# Shaping a minibinder for Chthonomonas prephenate dehydrogenase

The surface this binder covers on prephenate dehydrogenase from Chthonomonas is built largely from loops and the face of a helix. Prolines, leucines and alanines give it an oily character, with charged side chains close by.

The target sequence, possibly one domain of the enzyme: MRASEERVCPVLFSQVAILGMGLMGTSLGMALRQQGLAQTVVGYDVQPSHLHMASKQGALDKVVGTPVEALADADLVVFAVPPYAIIEQLTCLAPYIPARALVTDLGSVKGAIVQRGEELLGARFVGGHPMAGGTQSGPQAAQPDLFREAAWAIVRSKPFTLKNDPWALRLAAFVEALGAHPLPMEAAQHDHLAALVSHLPHLLSFAFMKTVEAEPERELAKQLAGGSFRDLTRIAAADNALWREIFLQNREELLQALAAFESQLALLRKEIEQN

The starting binder, a helical protein of 69 residues: MSSREELREVVREMEEKGAQDDPRLKRFYRALRYILENAENEEILEEIPEDPTFRRAIRALRAAVRELR

Backbone model:
Amino acid sequence: MRASEERVCPVLFSQVAILGMGLMGTSLGMALRQQGLAQTVVGYDVQPSHLHMASKQGALDKVVGTPVEALADADLVVFAVPPYAIIEQLTCLAPYIPARALVTDLGSVKGAIVQRGEELLGARFVGGHPMAGGTQSGPQAAQPDLFREAAWAIVRSKPFTLKNDPWALRLAAFVEALGAHPLPMEAAQHDHLAALVSHLPHLLSFAFMKTVEAEPERELAKQLAGGSFRDLTRIAAADNALWREIFLQNREELLQALAAFESQLALLRKEIEQN
Amino acid sequence: MSSREELREVVREMEEKGAQDDPRLKRFYRALRYILENAENEEILEEIPEDPTFRRAIRALRAAVRELR
């Protein structure tokens, strides 16, 4: 029976341009295509191997050779490049972004990115941060359901509500359609909270690993390690270069979070010493 | 017809025909419902619906919803 073979296919966006085809960019492309949320998904990455893998995994309808080619006819532009590249690429590419396009990023630090994006693009730039991912990187680790049930920050530089912000509301509705949970917040609020619940835990996980590696009997210590150690150090396998840049971009908030943690640790130490 | 009235009519049609449970339409239903619930006034809804891609999606959604019978 072929009576309904050709259906009208509703989409939220006509053409989505994804710049950066690492774990999150490739996973987004896969989700968009598998869920039918975009008519065309176009991808670009400076690394040809990432583009080829993303295409092989079904994340893209079209691969282009330059970032400007990806931007043509886009009505959603997603900067999925590493956080240290977002501001530079926004600065270089803003003149080529169609005026009707919603623009967002996926970076894990928001302050400087949102400020620059709003300066360049006004209200149509809306900061984004899905609280998703694992210890793996690159397109080979991509999953079409990476964002399902994840919190996804929707970020402005100043206080706002979705009720009066059509661009932020459009992004939040898109996030809802992906199966994630949109969380509106200010950039300073985001960076403060992210330092506590994301950046500091990663820093501490690295510190636990370094403590064991400094032990002369580290190989035996690792053999004694149980579930507690494995749980606390699981995220220490994450990309070191990426996390160093995140720490540096949120330095002030991270150091404040670390000081708060050290104060709590000092109280626990005092209790141990007094018993 | 105003943009808000058009959106409410589409959402009502989707709910009446069970589109919220259809694998192809449920994500669009979630997005449209989210917009409708979170927009404070008519002006913001008209900005969103005036996007050419959104208008095309609304027409496509109405056609797809009618096929659920």

Each candidate makes one or more substitutions in the best design so far. All structures and binding effects here come from computation, not from measurement.

## 1. What does Tyr34Asp do in the binder's second helix?

Prediction: A large loss. Tyr34 lies against the target's Leu162, Leu169, Ala172, Ala173, Glu176 and Pro182, and with aspartate there the binder cannot be placed reliably. A short, charged side chain probably suits this mostly nonpolar patch poorly, especially beside the negative Glu176. Tyrosine stays.

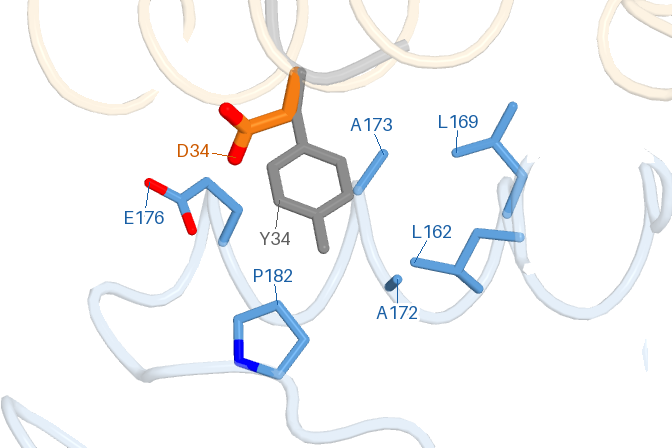
Tyr34Asp laid onto the earlier pose, with the old side chain gray, the new one orange, and target residues including Leu162, Leu169 and Glu176 blue. Only one of the repeated predictions is pictured each time, with dashes for its possible hydrogen bonds; a bond that most other predictions lack is treated as absent in the text.

## 2. How does Ala57Leu fare in the fourth helix?

Prediction: A gain, and Leu57 is carried forward. Alanine only grazes the target's Pro10 and Val11, whereas leucine rests against Pro10, plausibly filling a gap. Elsewhere, binder Asn38 gains contact with target Leu162 and a backbone hydrogen bond with target Lys163, which may also help.

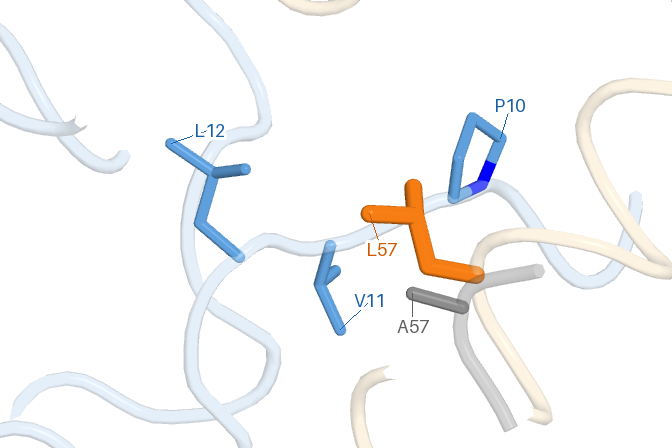
Ala57Leu beside target Pro10, Val11 and Leu12.

## 3. What happens with Leu57Arg?

Prediction: The loss is large, so leucine remains. Arginine leaves the target's Pro10 to lie against Val11, hydrogen bond to its backbone and form a salt bridge with Asp75. Meanwhile, binder Asn38 loses its new contacts and binder Thr53 parts from target Phe13. The added polar interactions apparently do not repay what is given up.

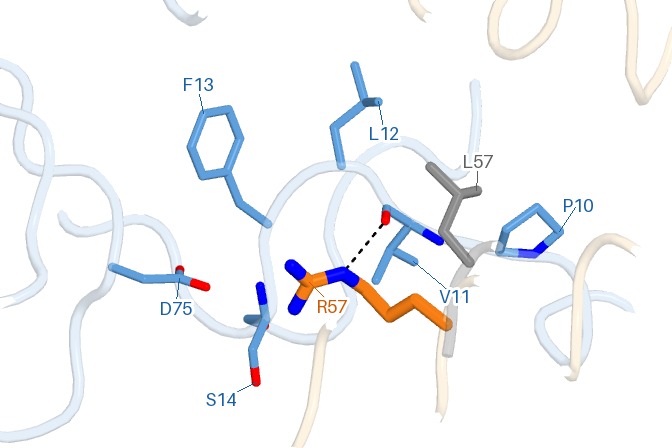
Leu57Arg with the target's Pro10 to Ser14 stretch and Asp75.

## 4. Does Ile44Val matter in the third helix?

Prediction: Essentially no change, and the substitution is not adopted. Valine, one carbon smaller, keeps isoleucine's contacts with the target's Asn164 and Pro166 but drops Lys163. That extra reach seems dispensable here.

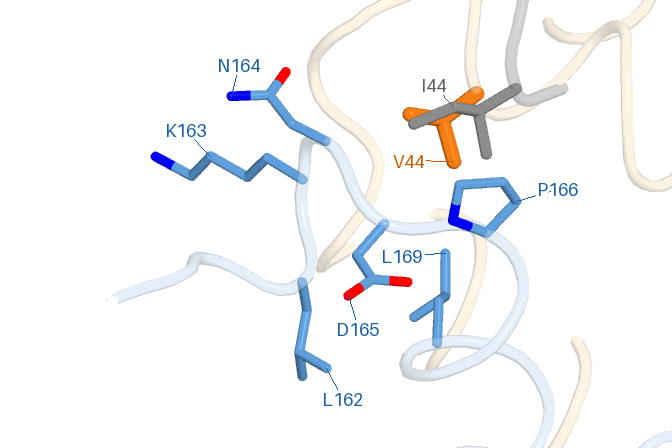
Ile44Val beside the target loop from Leu162 to Pro166, with Leu169.

## 5. What do Arg30Tyr, Ala31Leu and Ile35Leu do together?

Prediction: They bring a large loss and are discarded. In the best design so far, these second-helix residues meet the target closely: Arg30 at Glu176, Ala31 at Leu12 and Ala173, and Ile35 at Leu169 and Ala173. The candidate has no dependable bound arrangement. Crowding at position 31 is plausible, but none of the substitutions is tested alone.

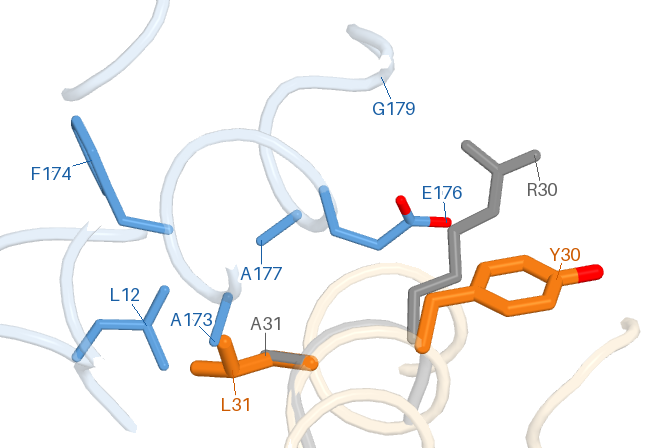
Ala31Leu and Arg30Tyr laid onto the earlier pose, near target Leu12, Ala173 and Glu176.

## 6. Where do Ala31Pro and Ala39Gln lead?

Prediction: To a loss, so both alanines stay. Pro31 keeps the target's Ala173 but exchanges Leu12 for Ala177, while binder loop position 39 merely brushes target Leu169 either way. Binder Arg27 also loses hydrogen bonds to the target's Gln35 and the backbone of Ala177 and Leu178. Proline lacks the amide hydrogen that helices rely on and may distort this one, though its effect cannot be separated from glutamine's.

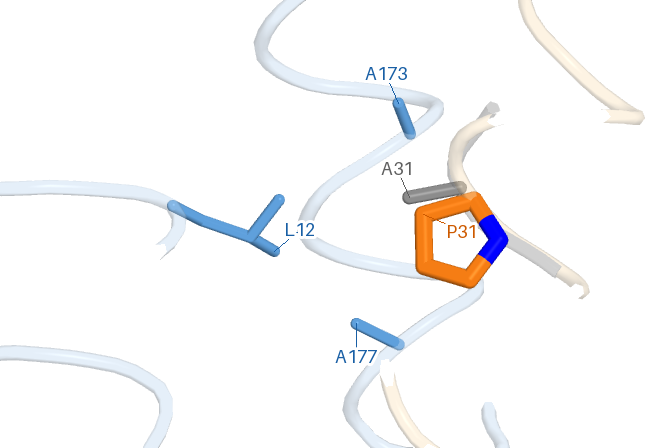
Ala31Pro among target Leu12, Ala173 and Ala177.

## 7. What comes of Glu37Asp in the second helix?

Prediction: This candidate makes a gain and becomes the best design so far. The side chain shortens and keeps its negative charge. Neither version touches the target consistently, so the contacts do not explain the result.

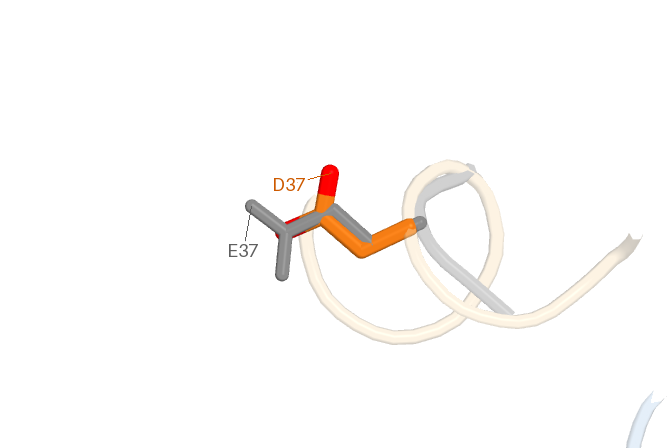
Glu37Asp, with no target residue near enough to draw.

## 8. How do Ala39Ser, Glu47Asp and Leu57Val combine?

Prediction: A large loss, and none is kept. Val57 only skims target Val11, giving up leucine's contact with Pro10. Asp47 loses a faint touch on target Pro166, and Ser39 grazes target Leu169 but no longer Lys163. Binder Ile48 also leaves target Leu169, and binder Thr53 leaves target Phe13 and Ser14. Packing thins in several places, with no single substitution clearly responsible.

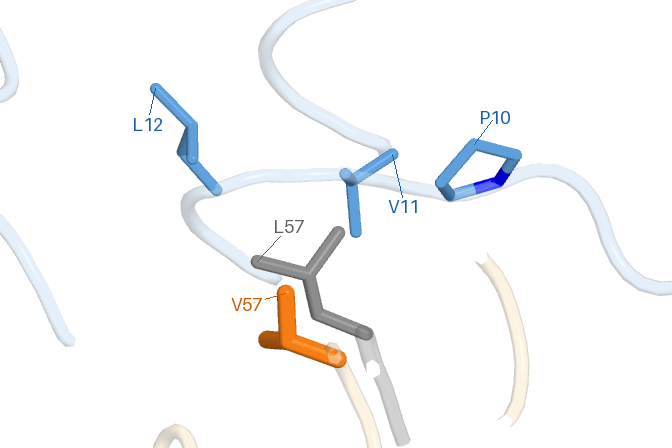
Leu57Val next to target Pro10, Val11 and Leu12.

## 9. What follows from Arg30Pro, Tyr34Thr and Asn41Ser?

Prediction: A loss follows, leaving the best design so far unchanged. Pro30 still touches target Glu176 but cannot keep arginine's salt bridge. Of tyrosine's broad target patch, Thr34 retains only Ala172, and Ser41 loses a light touch on the target's Lys163 and Asn164. Binder Asn38 gains target Leu169, but binder Arg27 loses its hydrogen bonds to the target backbone. Reduced coverage at position 34 is one likely contributor.

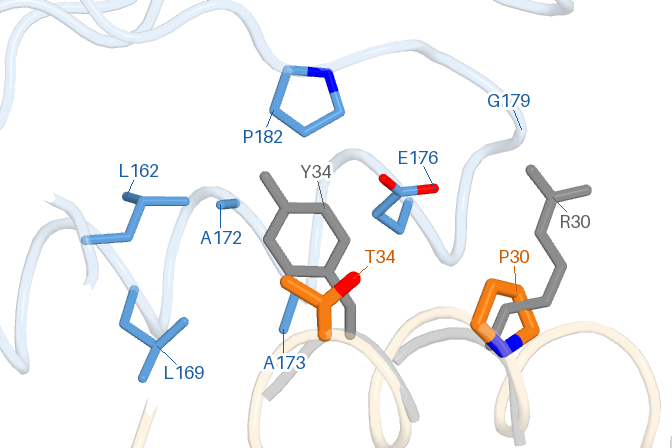
Tyr34Thr and Arg30Pro facing target residues including Leu169, Ala172 and Glu176.

## 10. What is the effect of Phe28His, Tyr34Phe and Ile44Val?

Prediction: The combination gives a large loss and is set aside. In the second helix, Phe28 nestles among the target's Pro10, Val11, Leu12 and Leu37. Histidine adds a hydrogen bond to the Pro10 backbone but loses Val11 and Leu12.

Phe34 covers the same patch as tyrosine, Val44 behaves as in candidate 4, and binder Glu40 gains a backbone hydrogen bond with target Lys163. Suspicion therefore falls on the smaller, more polar ring at position 28, although it is not tested alone.

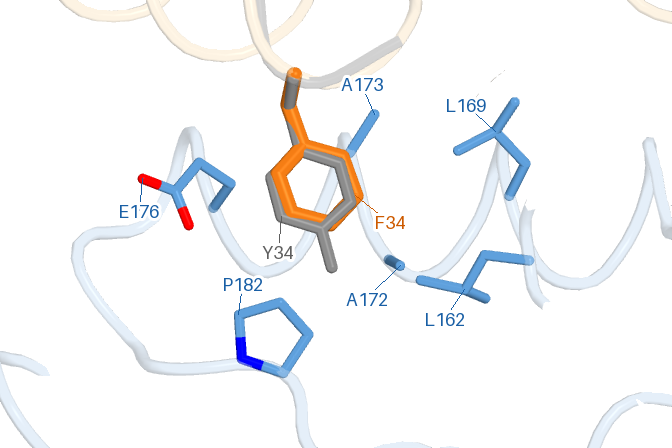
Tyr34Phe against target Leu162, Leu169, Ala172, Ala173, Glu176 and Pro182.

## 11. How does the design respond to Leu57Phe?

Prediction: With a large loss, so Leu57 stays. Phenylalanine keeps the target's Pro10 and adds Val11 and Leu12, so the contacts alone do not account for the outcome. The rigid ring may be awkward to accommodate. Touching more of the target need not mean a better fit.

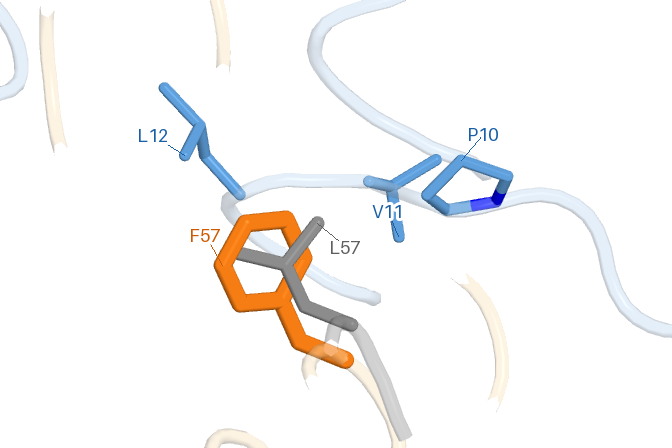
Leu57Phe alongside target Pro10, Val11 and Leu12.

## 12. What about Tyr34Pro with Glu40Lys?

Prediction: A large loss rules out the pair. Beforehand, Tyr34 covers its nonpolar patch and the binder's loop residue Glu40 forms a salt bridge with target Lys163. Afterward, no convincing placement emerges. Proline removes the ring and may bend the helix, while lysine could turn attraction into repulsion. Either or both could be responsible.

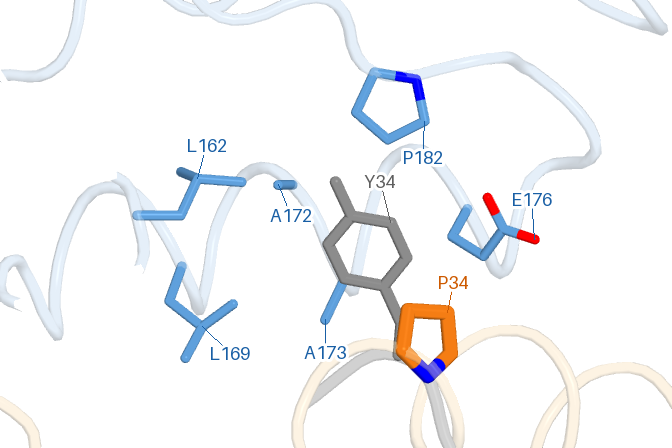
Tyr34Pro laid onto the earlier pose, near target Leu162, Leu169 and Pro182.

## 13. What do Ile44Val and Glu47Pro do to the design?

Prediction: A gain, and both are carried forward. Val44 here retains the target's Lys163, Asn164 and Pro166, and Pro47 settles against Pro166, which glutamate hardly reaches. Binder Glu40 gains a backbone hydrogen bond with target Lys163, and binder Phe54 meets target Arg170. Since Ile44Val alone is neutral in an earlier design, proline's nonpolar ring is the likelier contributor, though the two may cooperate.

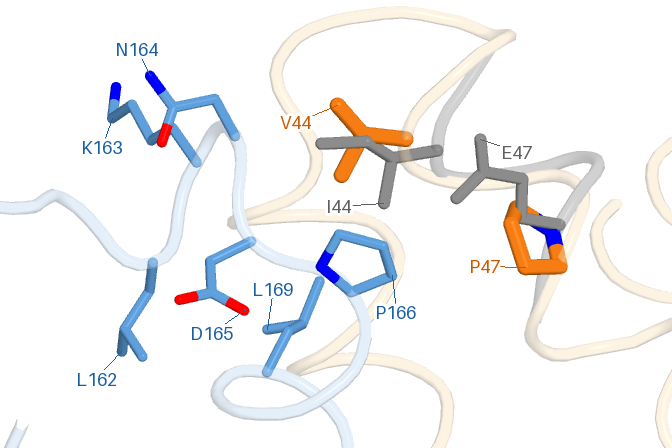
Ile44Val and Glu47Pro beside target residues including Lys163, Asn164 and Pro166.

## 14. How do Arg27Pro, Tyr34Phe and Pro49Phe fare?

Prediction: Together they yield a gain, and all three are kept. In the second helix, Pro27 gives up arginine's hydrogen bond to the target's Gln35, keeps Ala177 and picks up Leu37. Phe34 preserves tyrosine's contacts, while position 49 in the third helix has no lasting target contact either way.

Binder Thr53 gains a hydrogen bond to target Arg100, while binder Ala31, Val44 and Phe54 lose target Leu12, Lys163 and Arg170, respectively. These mixed changes give no single substitution the credit.

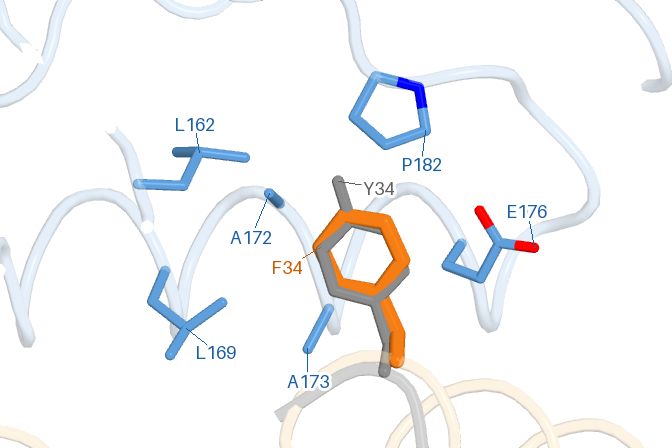
Tyr34Phe with target residues including Leu169, Ala173 and Pro182.

## 15. What happens when Leu57Val joins Leu61Ser?

Prediction: Neither a clear gain nor a clear loss, so both leucines stay. Each rests on target Pro10 beforehand, whereas Val57 shifts to target Val11 and Ser61 only brushes Pro10. Binder Thr53 and Arg56 also reach Val11, and binder Ala31 regains target Leu12, perhaps compensating. Compared with candidate 8, this suggests that the cost of Val57 depends on the rest of the sequence.

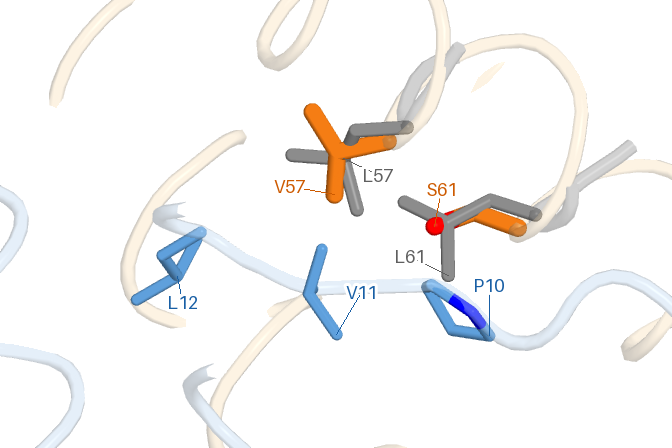
Leu57Val and Leu61Ser near target Pro10, Val11 and Leu12.

## What does this target want from a binder?

The best design overall is candidate 14, a large predicted gain over the start with a confidently modelled interface. It carries Arg27Pro, Tyr34Phe, Glu37Asp, Ile44Val, Glu47Pro, Pro49Phe and Ala57Leu.

Its sequence: MSSREELREVVREMEEKGAQDDPRLKPFYRALRFILDNAENEEVLEPIFEDPTFRRLIRALRAAVRELR

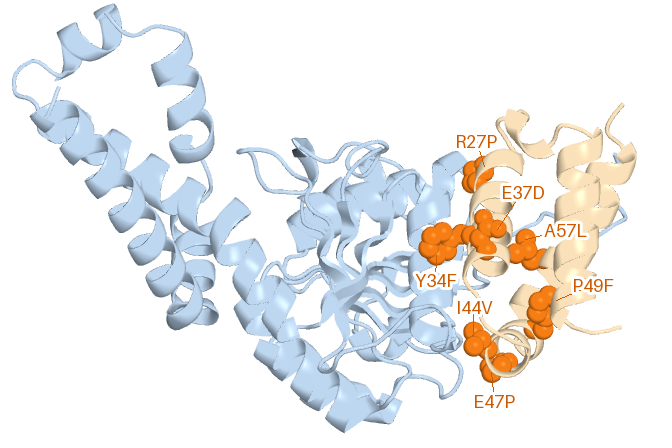
The final complex, with the target pale blue, the binder pale orange and side chains that differ from the start as orange spheres.

The predictions favor aromatic anchors on the binder's second helix: phenylalanine at 28 against the target's Pro10 to Leu12 stretch and Leu37, and phenylalanine or tyrosine at 34 across the patch around target Leu169 and Ala173. Small Ala31 and nonpolar Ile35 accompany them. Compact nonpolar residues at binder positions 44 and 47, along with Ile48, suit target Pro166. At binder position 57, leucine against target Pro10 is favored, with valine tolerated in one setting.

Polar contacts complete the modelled interface. Binder Arg30 pairs with target Glu176, binder Glu40 bonds backbone to backbone with target Lys163, binder Asp51 pairs with target Arg100 and Arg170, and binder Thr53 hydrogen bonds to target Asp75 and Arg100. None of these is tested in isolation. Aspartate is also preferred over glutamate at binder position 37, despite making no steady contact.

The predictions argue against aspartate at binder position 34 and arginine or phenylalanine at 57. Less directly, they discourage other nonaromatic residues at 34, histidine at 28, and leucine at 31. Proline depends on location, appearing in predicted gains at 27 and 47 but in predicted losses at 30, 31 and 34, further into the second helix.